A protein surface that mixes exposed strands with loops rich in acidic residues poses a difficult chemical problem, because a binder must replace the water around many polar groups while finding enough nonpolar surface to bury. Streptothricine-acetyl-transferase presented such a site to the nanobody studied here. All structures and binding outcomes came from computational prediction, and none was measured.

The target sequence was: MITEMKAEHLKDIDKPSEPFEVIGKIIPRYENENWTFTELLYEAPYLKSYQDEEDEEDEEADCLEYIDNTDKIIYLYYQDDKCVGKVKLRKNWNRYAYIEDIAVCKDFRGQGIGSALINISIEWAKHKNLHGLMLETQDNNLIACKFYHNCGFKIGSVDTMLYANFENNFEKAVFWYLRF

The starting nanobody sequence was: EVQLLESGGGLVQPGGSLRLSCAASGFTFSDYAMSWVRQAPGKGPEWVSGIFRGGRITYYADSVQGRFTISRDNSKNTLYLQMNSLRAEDTAVYYCARLLEFKGSRSSYYYPIDSRGQGTLVTVSS

Here is the predicted structure of the unmutated complex.
Amino acid sequence: MITEMKAEHLKDIDKPSEPFEVIGKIIPRYENENWTFTELLYEAPYLKSYQDEEDEEDEEADCLEYIDNTDKIIYLYYQDDKCVGKVKLRKNWNRYAYIEDIAVCKDFRGQGIGSALINISIEWAKHKNLHGLMLETQDNNLIACKFYHNCGFKIGSVDTMLYANFENNFEKAVFWYLRF
Amino acid sequence: EVQLLESGGGLVQPGGSLRLSCAASGFTFSDYAMSWVRQAPGKGPEWVSGIFRGGRITYYADSVQGRFTISRDNSKNTLYLQMNSLRAEDTAVYYCARLLEFKGSRSSYYYPIDSRGQGTLVTVSS
Repeated sequence: MITEMKAEHLKDIDKPSEPFEVIGKIIPRYENENWTFTELLYEAPYLKSYQDEEDEEDEEADCLEYIDNTDKIIYLYYQDDKCVGKVKLRKNWNRYAYIEDIAVCKDFRGQGIGSALINISIEWAKHKNLHGLMLETQDNNLIACKFYHNCGFKIGSVDTMLYANFENNFEKAVFWYLRF
Repeated sequence: EVQLLESGGGLVQPGGSLRLSCAASGFTFSDYAMSWVRQAPGKGPEWVSGIFRGGRITYYADSVQGRFTISRDNSKNTLYLQMNSLRAEDTAVYYCARLLEFKGSRSSYYYPIDSRGQGTLVTVSS
């Protein structure tokens, strides 16, 4: 069951996030005004997380501004009273809905929850008279990249400089678009 | 010098259990995330499980979820892997590994393997 996040749901916002194995990356290519990509599988996969044990407690404050906001929204997917998925959206200046975060609990993957979250995002964007969905992810989020591709997203650009000033600067930003 | 010494491997029947231990020395154990990786004959390395510094965040590969439990005792500098309901496909050399933590882009963290031990052999056979 998908529901719009309200104040009573704030305690659940962190539950869909988990560490994951980076098994490879996409290699994007731009030729003949068209983006394609291939996959590179790593010989030695490594673990990646969007959370650290010391940082877990701050996300609720950031999410308060999404409650009853005409330009931002969070949808939560509940199964048996457990929050197992989320999507965080905002209107973007270029008239796309920007997917700021989308997550599904590991034990609940492969059940169409991610696609349901994309579908509600499409409906929200259309209700707001926007022309599509957009997002950024790193090239080494191989499973996520394939998920977006399978949902009909296309690569619009790759930014090789966006992350250049971080400690680990080998990640490339890949911008995915689903146009209506 | 970083040293990781695995123990507890052996021959076990399908459905059985084993507990692996990894004694760590030469570094401040509580400062590092740790993992178990395995390598079956003729295959590449496979992540089994990971555990963060405080033991509160864990990772399990799909193939072992619900059967294996990773844990750590920072006061004893020891990493553990409890393996239950063992299957023939769990046969492999199991390596204890120390992970680094690098801050990636957009509040992401990644954990490459820095060091690993020599491994302990687990054989699951009738």

Residues were numbered sequentially along each chain, without an antibody numbering scheme.

Predicted affinity following the first mutation, S105G in CDR3, turned out much higher. The starting nanobody could not be placed reliably on the target, whereas the mutant adopted a defined pose, with the G105 backbone hydrogen-bonded to target N168. Glycine may have allowed a loop conformation that serine disfavored. This became the best design so far.

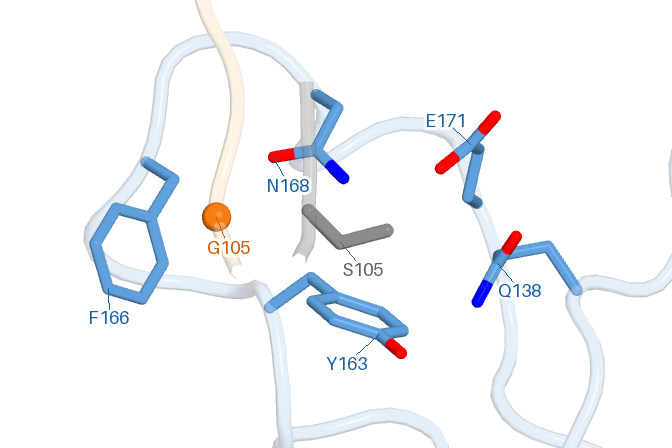
S105G is shown with the old side chain in gray, the new residue in orange, and target Q138, Y163, F166, N168 and E171 in blue. Here and below, any dashes link polar atoms that lie close in one sampled model; the text counts only contacts that most of the models share.

In the model, G55F in CDR2 appeared to leave the nanobody worse at binding, and it was discarded. The backbone hydrogen bond to target E53 survived, but the ring gained no contact, and binder Y59 lost its packing against target F20. The bulkier, less flexible residue may have shifted the loop without compensation.

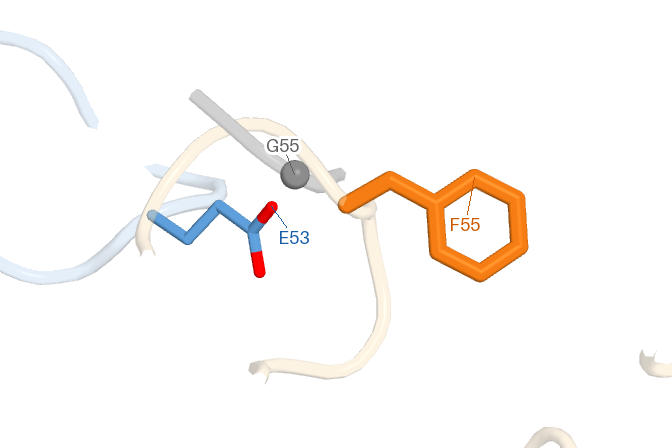
G55F is shown beside target E53.

Introduced together, Y59L in CDR2 and Y109R and Y110L in CDR3 were a large setback for predicted binding. Binder Y59 had lain against target P19, F20, E21 and L47, Y109 against target Q51 and D52, and Y110 against target Y46, K48, N168, F170 and E171. Each tyrosine had also made side-chain hydrogen bonds. Without them no reliable pose remained, although the loss could not be assigned to any one mutation.

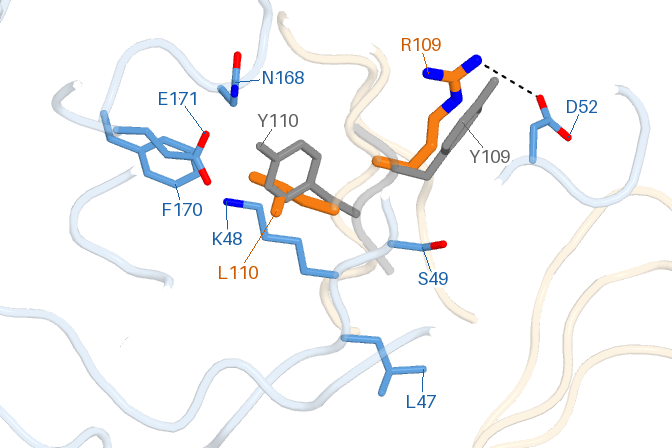
Y109R and Y110L are shown among target L47, K48, S49, D52, N168, F170 and E171.

With S107G and P112R in CDR3, computed affinity improved over the best design so far, and both were carried forward. Before and after, position 107 only grazed target S49, Y50 and Q51, as position 112 did target Y46. The contacts therefore did not explain the gain, though either mutation could have given the loop more freedom.

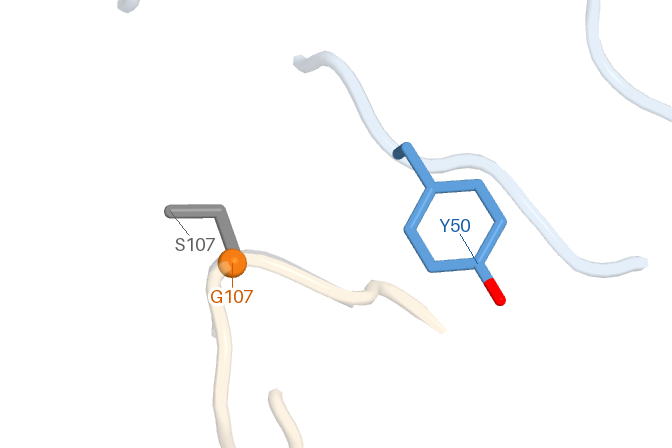
S107G is shown near target Y50.

According to the structural model, Y59I in CDR2 with F102G and Y110L in CDR3 decreased binding. The aliphatic replacements kept much of the packing, but position 59 lost its hydrogen bond to target E21, and position 110 those to target N168 and E171. Glycine gave up the packing of binder F102 against target E167 and F170. A new salt bridge from binder R53 to target E54 apparently could not offset these combined losses, and the set was dropped.

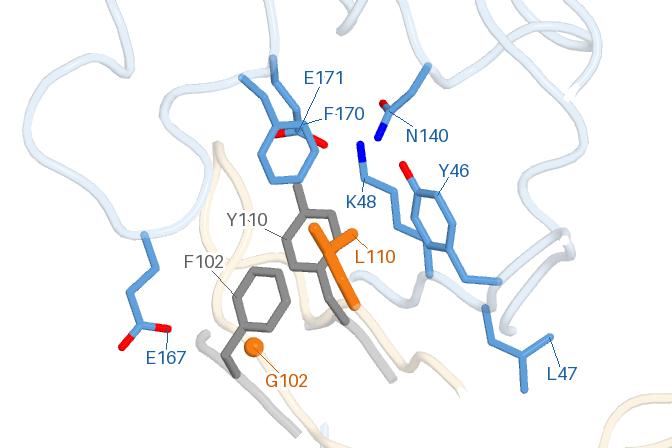
F102G and Y110L are shown with target Y46, K48, E167, F170 and E171.

G54N within CDR2 had an essentially neutral influence on predicted binding. Asparagine preserved the backbone hydrogen bond to target E53, packed against that residue and hydrogen-bonded to target E54, while binder R112 settled against target Y46. The new polar contacts may only have repaid the cost of displacing water. The mutation was not adopted in this trial.

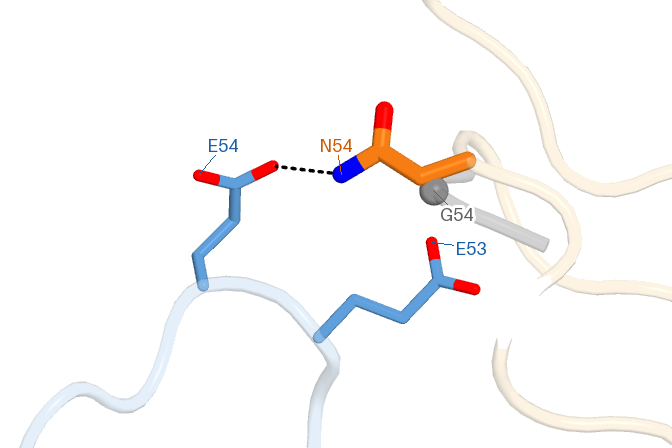
G54N is shown beside target E53 and E54.

Modelled affinity following F52M in CDR2 turned out lower, so phenylalanine stayed. Its ring had touched target P19, S49, D52 and E53, of which methionine reached only E53, and binder Q65 also lost contact with target D107. A broad, rigid ring probably spanned this patch better than a flexible chain.

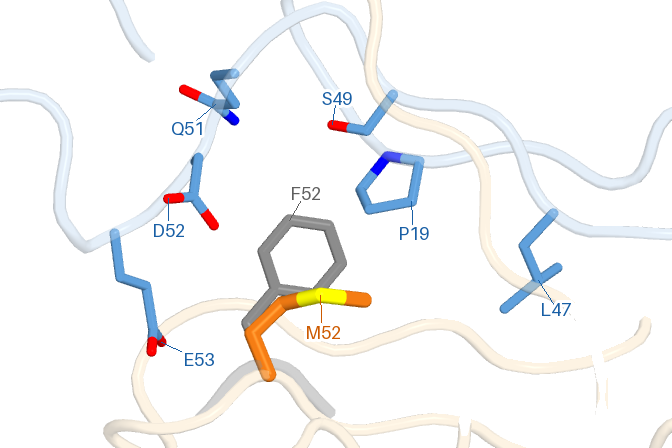
F52M is shown among target P19, L47, S49, Q51, D52 and E53.

In the model, R112G in CDR3 appeared to leave the nanobody a poorer binder, and arginine was retained. It had only brushed target Y46, while glycine made no persistent contact. So small a difference hardly explained the result, although glycine may have loosened this end of the loop.

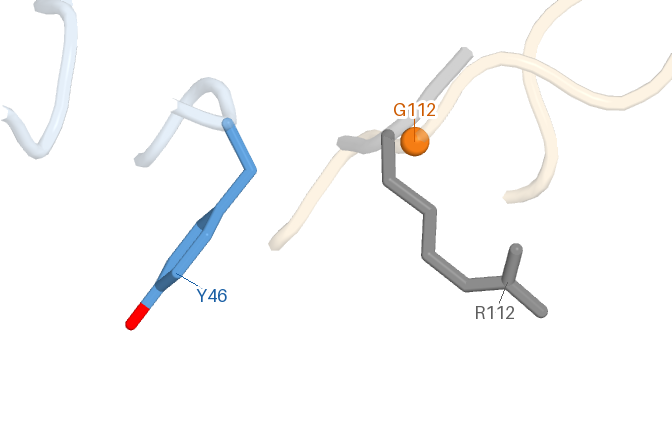
R112G is shown near target Y46.

Introduced alone, Y110R in CDR3 was a severe setback for predicted binding and was rejected. Arginine exchanged the tyrosine's hydrogen bonds to target N168 and E171 for a salt bridge with E171, but brought a positive charge close to target K48. Neither it nor binder F102 now packed against target F170. Charge repulsion plausibly outweighed the new ion pair.

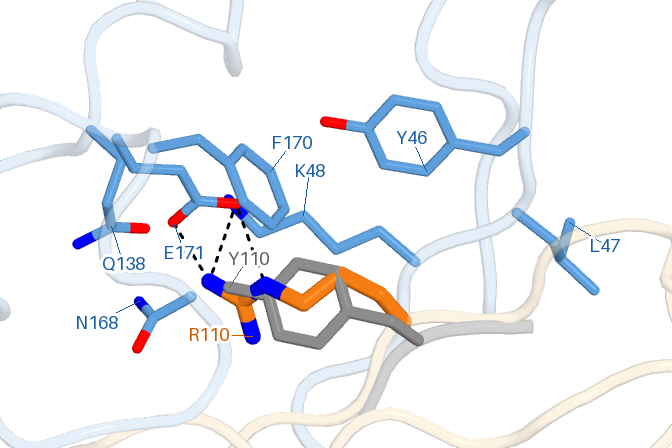
Y110R is shown among target Y46, K48, N168, F170 and E171.

With F102P in CDR3, computed affinity fell far below that of the best design so far. Phenylalanine had rested against target E167 and F170, whereas the proline variant had no dependable pose. Proline both removed the aromatic ring and constrained the backbone, and either effect could have been responsible.

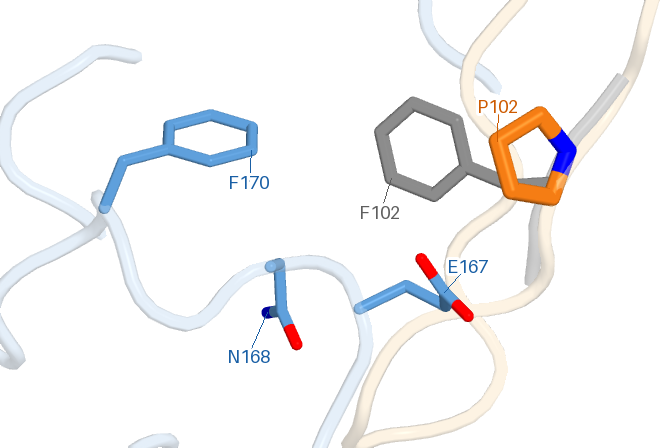
F102P is shown with target E167, N168 and F170.

According to the structural model, G54N in CDR2 with K103R and Y110V in CDR3 greatly increased binding, and all three entered the best design so far. Binder K103 had scarcely reached target E167, but R103 formed backbone-to-backbone hydrogen bonds with target E167 and N168. Binder N54 added packing against target E53, and R112 against target Y46. Valine kept contact with target Y46, K48 and N168 while surrendering the tyrosine's hydrogen bonds. Packing against target F170 was also lost, as were hydrogen bonds from binder Q65 and G105. A smaller residue at 110 may have let CDR3 settle into backbone pairing, but no mutation could be credited individually, and G54N alone had been neutral.

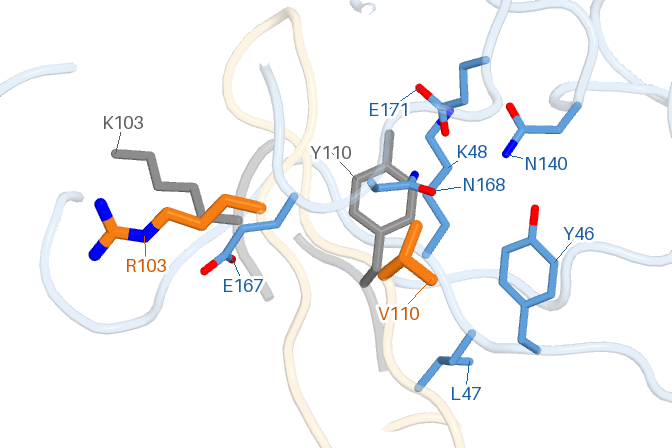
K103R and Y110V are shown with target Y46, K48, E167, N168 and E171.

I57H in CDR2 and G105Y in CDR3 together strongly disfavored predicted binding, and neither was kept. Isoleucine had packed against target P19, Q51, D52 and E53, whereas histidine made only glancing contact, and the backbones of binder residues 55 to 57 all lost their hydrogen bonds to target E53. Tyrosine gained packing against target Q138, Y163 and F166, where glycine had made little contact. Disruption of CDR2 seemed the likelier cause, though the mutations were not separated.

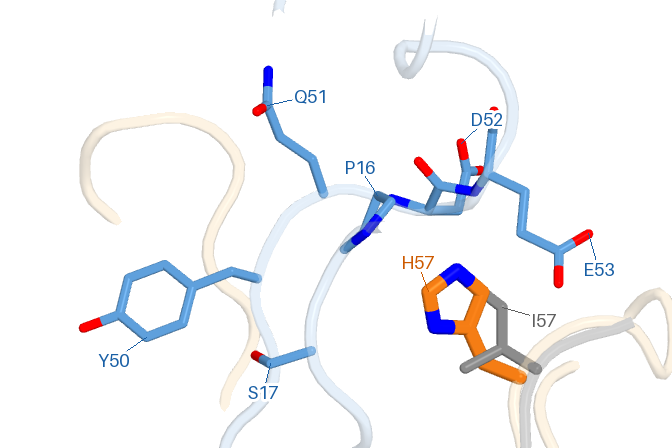
I57H is shown with the old binder overlaid on the new pose, near target P16, S17, Y50, Q51, D52 and E53.

Predicted affinity following S108Y in CDR3 turned out much lower, and serine remained. Serine had packed only against target Y50, while tyrosine also reached target K48, Q138 and E171 and hydrogen-bonded to target N168 and E171. These added contacts did not explain the decline, although crowding was a possibility.

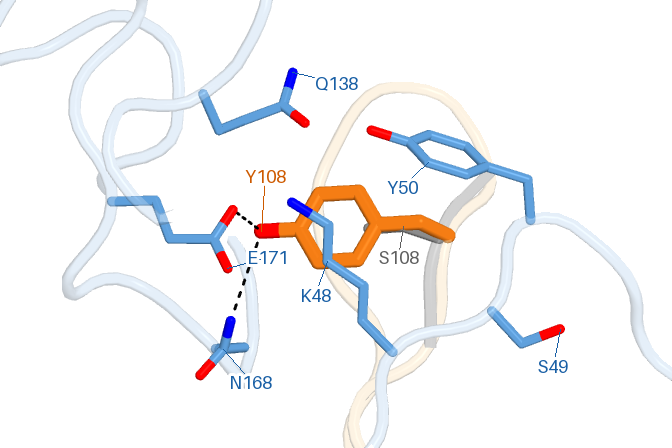
S108Y is shown among target K48, S49, Y50, Q138, N168 and E171.

In the model, R103E, Y111W and R112N in CDR3 appeared to leave the nanobody worse at binding, and they were set aside. Positions 103 and 111 kept their backbone pairing, and tryptophan extended its packing from target L47 to K48 and S49. However, glutamate placed a negative charge near target E167, and asparagine lost most of the arginine's contact with target Y46. Either could have contributed, and a cost from tryptophan could not be excluded.

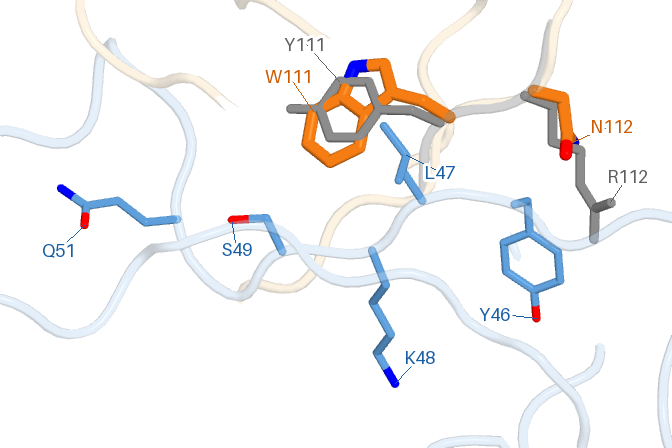
Y111W and R112N are shown with target Y46, L47, K48, S49 and Q51.

Introduced as a pair into CDR3, F102H and G105Y were a major setback for predicted binding and were not retained. Histidine kept contact with target N168 but lost E167. Tyrosine lay against target Y163 and F166, which glycine had only skimmed, while binder R106 lost its packing against target Y163 and its salt bridge with target E136. Tyrosine may have displaced this arginine, although its effect was never isolated.

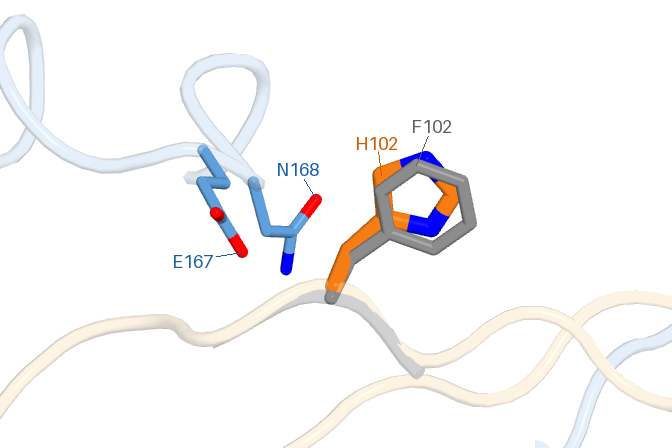
F102H is shown beside target E167 and N168.

The best design overall came from the eleventh trial. It carried G54N, K103R, S105G, S107G, Y110V and P112R, had a confidently modelled interface, and was predicted to bind far better than the starting nanobody.

Its sequence was: EVQLLESGGGLVQPGGSLRLSCAASGFTFSDYAMSWVRQAPGKGPEWVSGIFRNGRITYYADSVQGRFTISRDNSKNTLYLQMNSLRAEDTAVYYCARLLEFRGGRGSYVYRIDSRGQGTLVTVSS

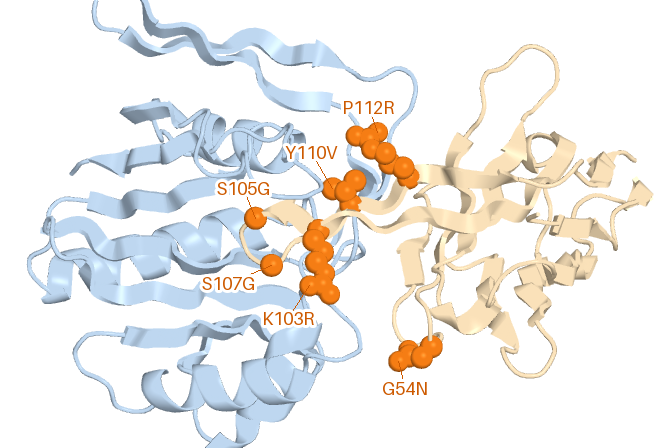
The final complex is shown with the target in pale blue, the binder in pale orange, and side chains that differ from the start as orange spheres.

Taken together, the predictions favored a binder that met this target's polar groups largely with its backbone. Binder residues 53 to 57 held target E53, Y109 and Y111 paired with the target strand at S49 and L47, and R103 paired with target E167 and N168. Salt bridges joined binder R106 to target E136 and binder D62 to target K106, and framework W47 packed against target E21 and L47, though these three binder positions were never varied.

Among binder side chains, the predictions favored phenylalanine at 52 and 102, glycine at 55 and 105, serine at 108 and arginine at 112. Support for I57, Y59, R103, G107 and a compact, uncharged V110 came only from combined mutations. The predictions argued against bulky rings at 55 and 108, and possibly 105, against proline at 102, and against like charges beside target K48 and perhaps E167. Additional contacts alone were no assurance of better predicted binding.